# Side-chain changes in a nanobody modeled against a PTS sugar transporter subunit IIB

Target, PTS sugar transporter subunit IIB from Anaerolineae: MAKKIKIVTVCGCGLGSSLMAAQTIDKIVKEFGLTPKIEASDVGTAKGYASDIIITTTMLKSRVGEVPGTPVLAVKSFMNEDELREVMRPHLEEFKKKHNL

Starting nanobody (VHH): QVQLVESGGGLVQAGDSLTLSCAASGRTDSIDAIGWFRQHPGKEREFVASIYFRWDFLYYADSVKGRFTISRDDVKNMVYLQMNSLKPEDTAVYYCAAIVDLNVDKGRYEYKYWGQGTQVTVSS

Predicted structure:
């Protein structure tokens, strides 16, 4: 129904950490009045997904590389909610403008 | 009390695509996640892909990333596994399973309900 913001995460971690990251990202996205669709990926496959944002770690960013038309954001840790929020903020606001949200 | 029924398995050739379906019934409003697992001949069951309903969060095993896609249709209570670029090593019995008592903060994401399985055979 509503337009969801598609977010791909690349953390190089297992399911438990990926679930906690997804929970935190969902919280942040909803604070901006948006609904997310979140997919965990790896360095090799993240570019193959159609997504609005790719979020990775500072350690993996250069390996993910640039994706034309899609911001590739980096955080030191997916467990740092404040860092995630501030890194995501400008891109969430831009998504809202782009889609009149 | 959740029942799951897989369908869509069959015999295909390497490089082909196939879509599996998982039909849920019973207390479907209690389902927090659906996952796909597979069991190769003589091996233990292994994880393939999952979708967590609350966050619309998708998670894949390394061996299928980029080739398989999990999705859902909430109206029909259906979860799908689209399998592309199939390889002989994808040959297995595929099971869907459901989590009904998800608690991420306590590390509780155990699959409580399981389907009977559908055979996928990929010939070279």

The site combined a target helix, running through L15, L19, A22, Q23 and D26, with the adjacent strand from P36 to A40. The binder's CDR2 formed backbone hydrogen bonds with the strand and extended side chains toward the helix, which CDR3 also contacted. Numbering is sequential along each chain, and all changes were in the binder. Structures and effects on binding were both computed, and neither has been tested experimentally.

## CDR2 and CDR3 across the strand and helix

The starting design served as the initial reference for W55K+D56Q. In CDR2, W55 lay against target Q23 and D26, while D56 formed a salt bridge with target K4, touched K37 and shared a backbone hydrogen bond with I38. The mutant was predicted to be strongly deleterious. No reliable binding geometry emerged. Loss of the indole surface, the salt bridge or both may have been responsible.

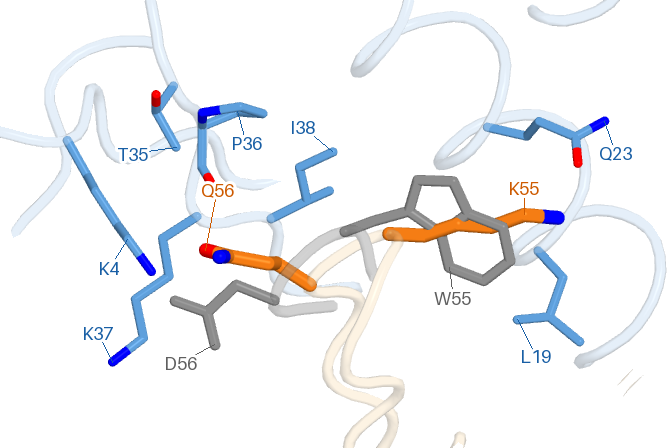
W55K+D56Q overlaid on the reference pose near target K4, Q23 and K37, with old side chains gray, new ones orange and target residues blue. Only one of the repeated predictions is pictured each time, with dashes for its possible hydrogen bonds; some don't hold up in repeat predictions, and the text doesn't count them.

R54K+L58F changed an arginine that only grazed target D26 and K30, and a leucine that touched target E39 and paired with the backbone of I38 and A40. Predicted affinity was much higher, and this mutant became the reference. Binder K54 remained peripheral, whereas F58 kept the pairing and rested on both target K37 and E39. A broad ring probably suited the aliphatic stems of these charged residues, although the two changes were not separated.

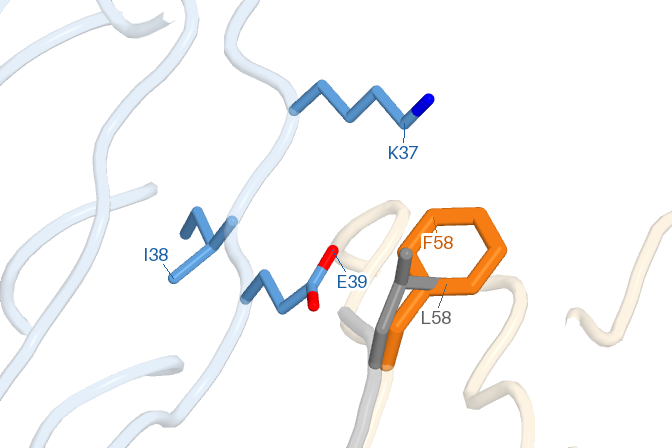
L58F beside target K37, I38 and E39.

In CDR3, D105L+Y109L replaced an aspartate hydrogen-bonded to target Q23 and a tyrosine covering target L15, G16 and L19. This pair underperformed markedly in silico. Binder L105 merely brushed target M20, and L109 reached only target L19. Both the lost hydrogen bond and the reduced coverage of the helix could have contributed.

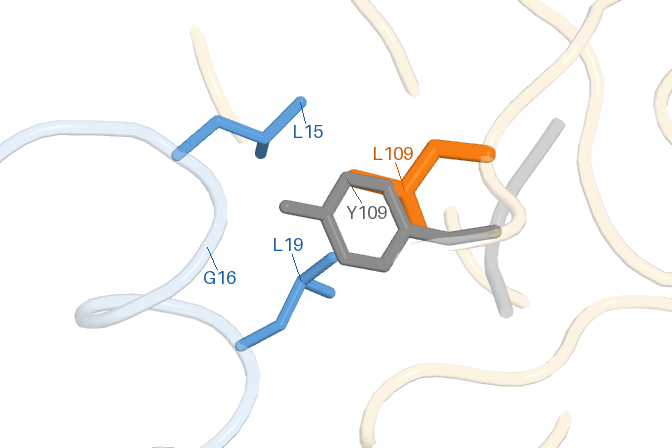
Y109L beside target L15, G16 and L19.

W55F+V104L altered the tryptophan on target Q23 and D26 and the valine on target L19 and M20. The combination was expected to reduce affinity greatly. Both positions kept their partners, with F55 adding target L19 and L104 adding target Q23, but binder Y109 lost target L15. The longer leucine may have displaced CDR3, or the smaller ring may have fitted the helix less well.

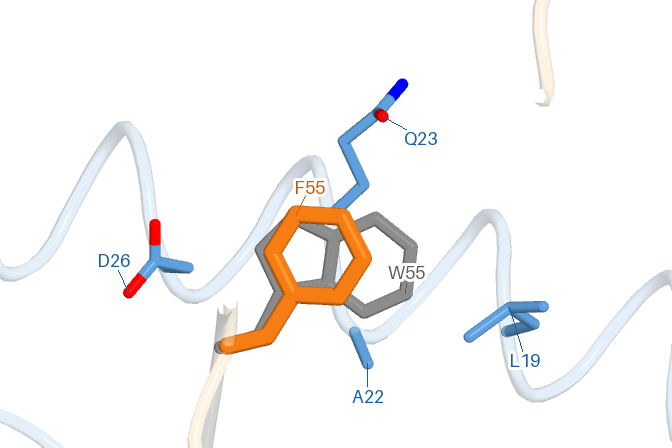
W55F beside target L19, A22, Q23 and D26.

D56N+G107K neutralized the aspartate paired with target K4 and replaced a CDR3 glycine that had no persistent target contact. The mutant was predicted to be beneficial and was carried forward as the reference. Binder N56 exchanged the salt bridge for a hydrogen bond to the backbone of target P36, retaining K37 and I38, and binder W55 gained target A22. Unlike aspartate, asparagine can donate a side-chain hydrogen bond to a carbonyl, which may explain the gain. Binder K107 made no lasting contact, but an indirect contribution remained possible.

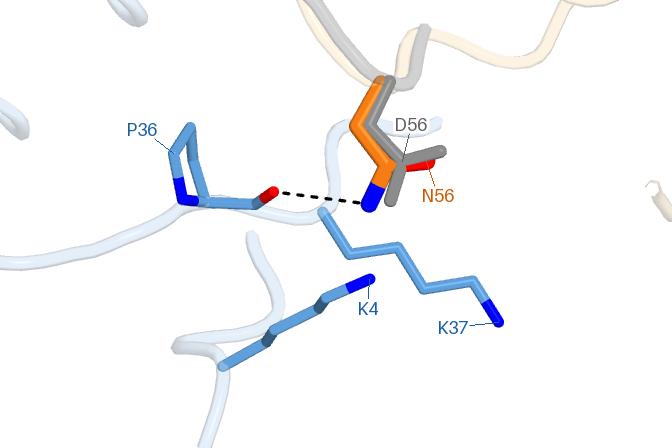
D56N beside target K4, P36 and K37.

## The strand edge

K54Y+F58W enlarged two CDR2 residues. In the current reference, K54 had a backbone hydrogen bond with target K30, and F58 lay over target K37 and E39. Predicted affinity was far lower. The complex could not be modeled with confidence, so crowding by either larger ring was only a possible explanation.

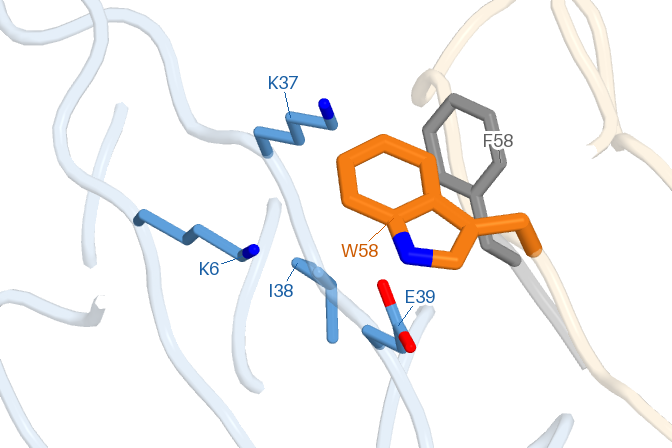
F58W overlaid on the reference pose near target K6, K37, I38 and E39.

N56D+F58L replaced the amide bonded to target P36 and the ring over target K37 and E39 with the starting residues. The mutant fell far short of the reference in silico. Binder D56 recovered the salt bridge to target K4 but gave up P36, and L58 retained the strand contacts. Elsewhere, binder W55 lost target L19 while binder Y52 gained target L15. Because K54 and K107 were still present, the result pointed to a real contribution from N56, F58 or both in the models.

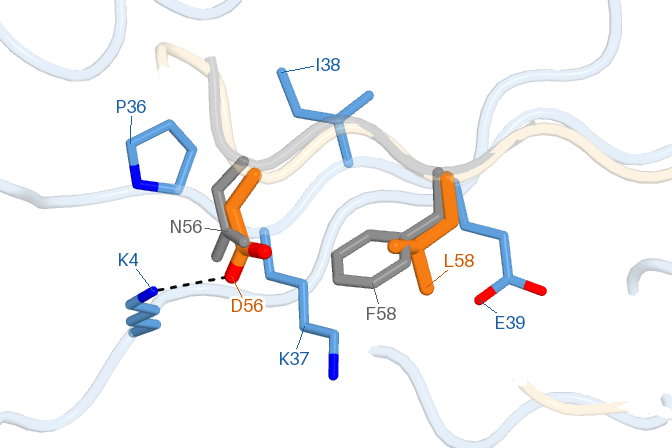
N56D+F58L beside target K4, P36, K37 and E39.

## The start of the helix and the helix–strand groove

Y109F removed only the hydroxyl from the CDR3 tyrosine on target L15, G16 and L19. The change was predicted to be harmful. Of those partners, F109 kept just L19; binder Y52 picked up target L15, and binder W55 lost target A22. The hydroxyl may have helped seat the ring at the start of the helix, although no hydrogen bond had been evident.

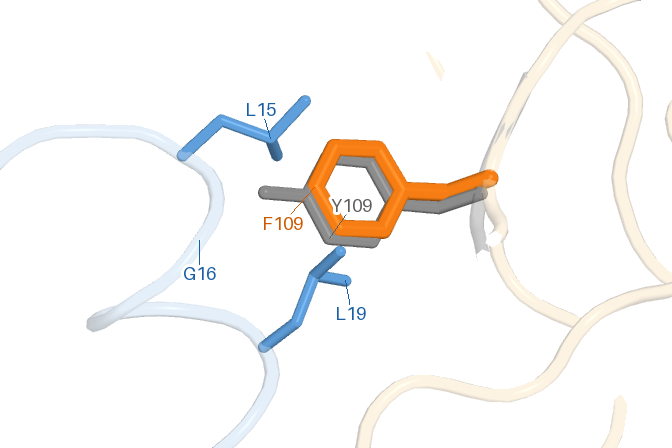
Y109F beside target L15, G16 and L19.

F58L+Y109I put aliphatic side chains in place of the rings on target K37 and E39 and on target L15, G16 and L19. A large reduction in affinity was expected. The binder's placement was too uncertain to assign contacts, but the result agreed with earlier hints that both surfaces suited their existing rings.

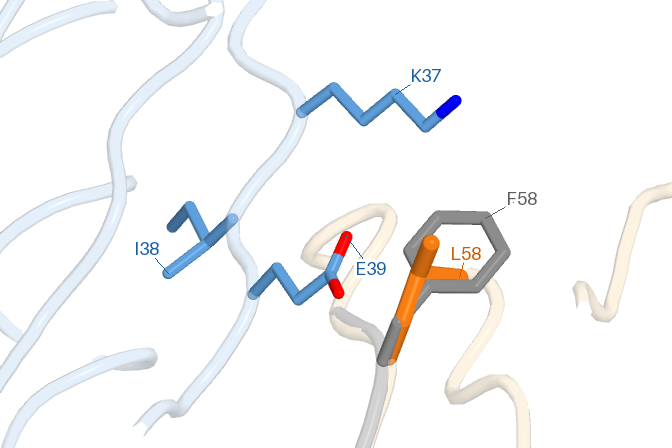
F58L beside target K37, I38 and E39.

F57Y+Y109Q changed the same helix-covering tyrosine together with F57, which sat between helix and strand against target S18, L19, A22, I38 and A40. The pair was predicted to be highly deleterious, and no dependable model of the complex resulted. A hydroxyl might be poorly accommodated in this mostly nonpolar groove, though the loss of Y109 could also account for the outcome.

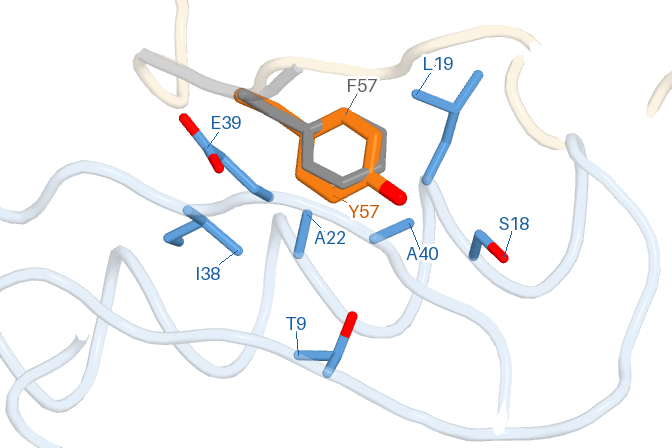
F57Y among target S18, L19, A22, I38 and A40.

N56D+F57L combined a smaller residue in that groove with replacement of the amide bonded to target P36. Predicted affinity dropped sharply. Binder L57 touched only target A22 and I38, and D56 again paired with target K4 instead of P36. Binder W55 also lost target L19, and binder F58 lost target E39, suggesting a general loosening of CDR2.

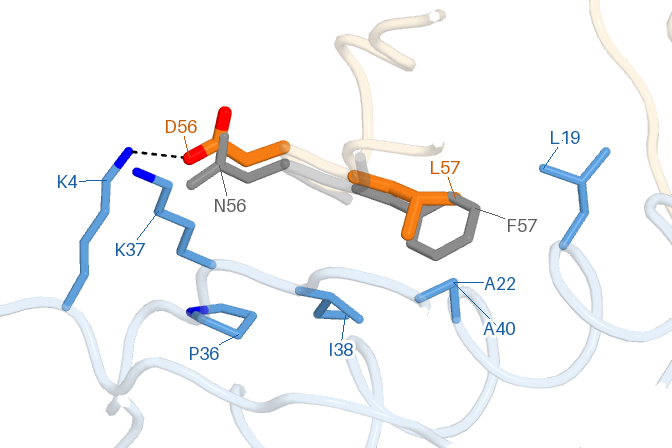
N56D+F57L near target K4, L19, A22, P36 and I38.

K54R+F57L made the same change in the groove while replacing the lysine hydrogen-bonded to target K30. This mutant also underperformed by a wide margin in silico. Binder R54 only skimmed target D26 and K30, and L57 held target L19, A22 and I38 without reaching S18 or A40; binder Y52 gained target L15. Neither mutant isolated F57L, but together they suggested that leucine underfilled the groove.

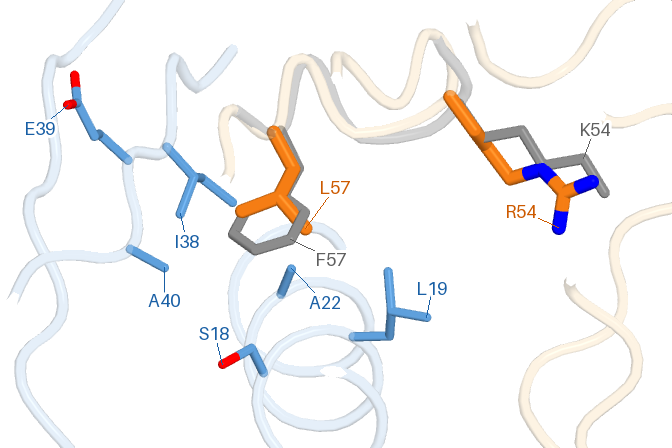
K54R+F57L with target S18, L19, A22, I38 and A40.

Y59M exchanged the CDR2 tyrosine on target L15, S18 and A40 for a flexible thioether. It was expected to enhance affinity, and the mutant became the reference. Binder M59 retained target L15 and A40, while both it and F57 ceased to touch target S18. The contacts did not explain the gain; methionine may simply have conformed better to this nonpolar patch.

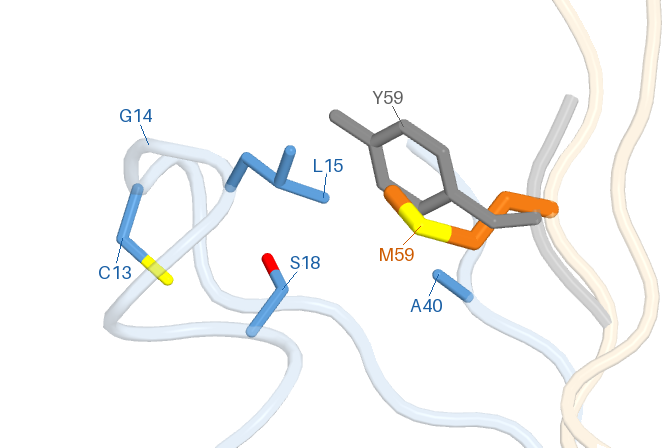
Y59M beside target G14, L15, S18 and A40.

## The helix face and the neighboring strand

W55Y changed the indole that now spanned target L19, A22, Q23 and D26. Predicted affinity was lower. Binder Y55 hydrogen-bonded to target Q23 and still touched A22 and D26, but no longer L19, while binder F57 regained target S18. The new polar contact apparently did not compensate for the smaller ring.

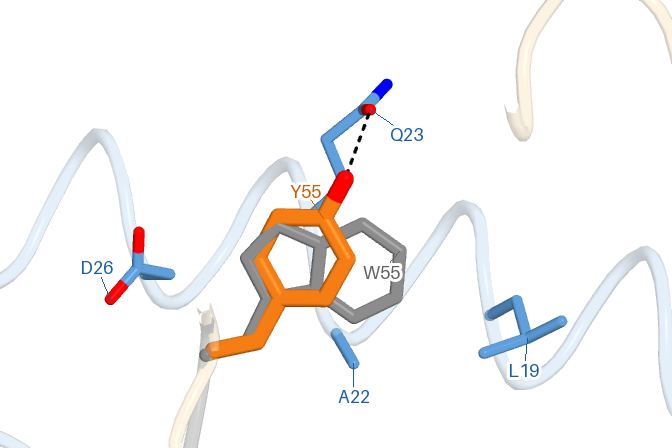
W55Y beside target L19, A22, Q23 and D26.

F58L+D105E replaced the ring over target K37 and E39 and lengthened an aspartate that by now made only glancing contact with target M20 and Q23. The mutant underperformed in silico. Binder E105 reached target M20 and hydrogen-bonded to Q23, but L58 lost target E39 and binder M59 lost target A40. Losses along the strand may have outweighed any benefit on the helix.

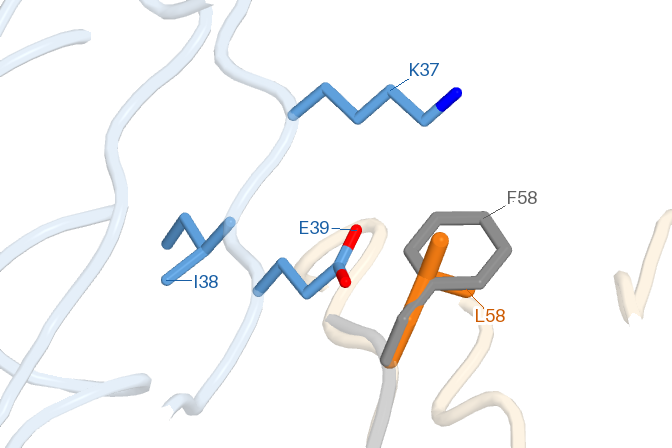
F58L against target K37, I38 and E39.

M59F+V104W introduced aromatic rings in place of the methionine on target L15 and A40 and the valine on target L19 and M20. It was predicted to be very harmful. No well-defined pose was obtained. Since position 59 had previously accommodated tyrosine, crowding by W104 seemed the likelier cause, but this was not tested separately.

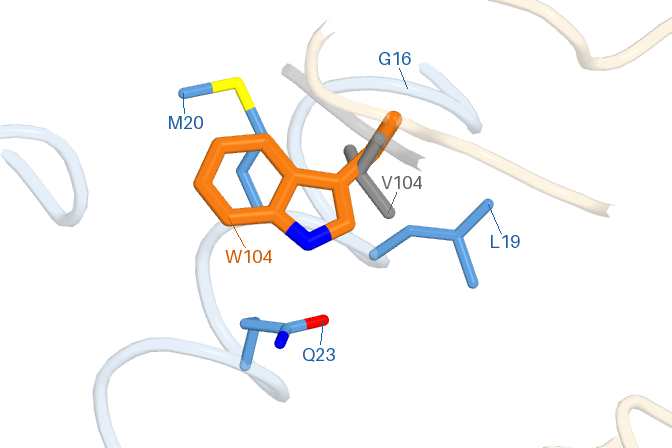
V104W near target G16, L19, M20 and Q23.

N56Y replaced the asparagine that touched target K37 and bonded to the backbone of P36 and I38. This single change was expected to reduce affinity substantially. Binder Y56 lay against target K4 and K37 and kept the I38 pairing, but the P36 bond disappeared, as did the bond from binder K54 to target K30. Framework K65 gained packing and a hydrogen bond with target T45, apparently too little to offset the loss of a compact donor at the strand edge.

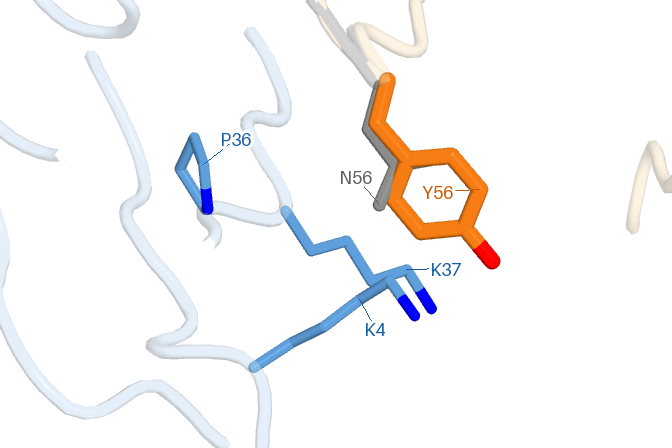
N56Y beside target K4, P36 and K37.

W55F+F58L reduced the side chains lying on target L19, A22, Q23 and D26 and on target K37 and E39. Predicted affinity was much lower than that of the reference. Binder F55 kept the same helix partners and F57 regained target S18, but L58 lost target E39 and M59 lost target A40. These strand losses matched those of F58L+D105E, implicating the leucine, although the smaller ring at position 55 may also have mattered.

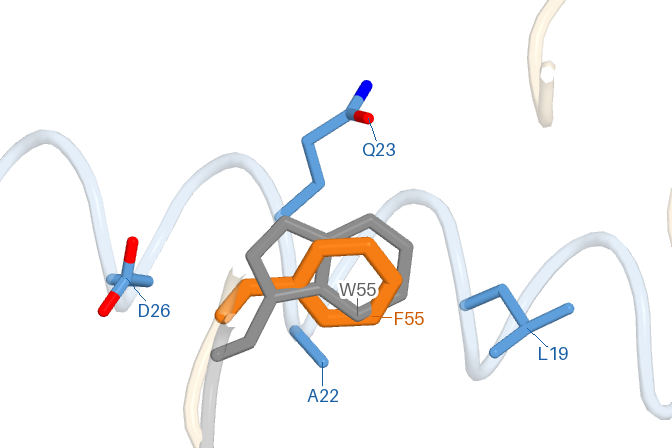
W55F against target L19, A22, Q23 and D26.

## The assembled interface

The best design carried R54K+D56N+L58F+Y59M+G107K. It far outperformed the starting nanobody in silico, and its interface was modeled with confidence.

Its sequence: QVQLVESGGGLVQAGDSLTLSCAASGRTDSIDAIGWFRQHPGKEREFVASIYFKWNFFMYADSVKGRFTISRDDVKNMVYLQMNSLKPEDTAVYYCAAIVDLNVDKKRYEYKYWGQGTQVTVSS

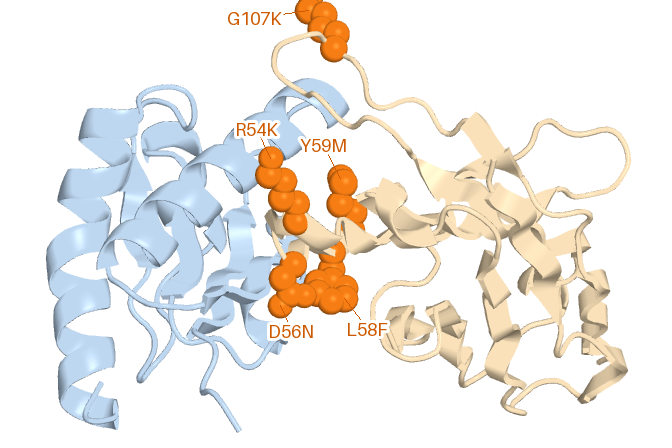
The final complex, with the target pale blue, the binder pale orange and side chains that differ from the start shown as orange spheres.

The predictions favored a binder whose CDR2 paired with the target backbone at I38 and A40 and fitted the surfaces on either side. Along the strand, they preferred asparagine at binder position 56, bonded to target P36, over aspartate or tyrosine, and phenylalanine at 58 across target K37 and E39. Toward the helix, they favored tryptophan at 55, phenylalanine in the groove at 57, and methionine at 59 against target L15 and A40. In CDR3, a compact valine at 104 and tyrosine at 109 completed the cover around target L19. Framework Y60 on target E39 and the salt bridge from binder K65 to target D42 were retained but not probed, and the separate value of binder K54 and K107 remained unknown.

The models argued against smaller rings at 55, loss of the hydroxyl at 109 and, on evidence from paired changes, leucine at 57 or 58 and added bulk at 104. They generally did not reward a new salt bridge or side-chain hydrogen bond when it came at the expense of aromatic packing or the bond to the target backbone.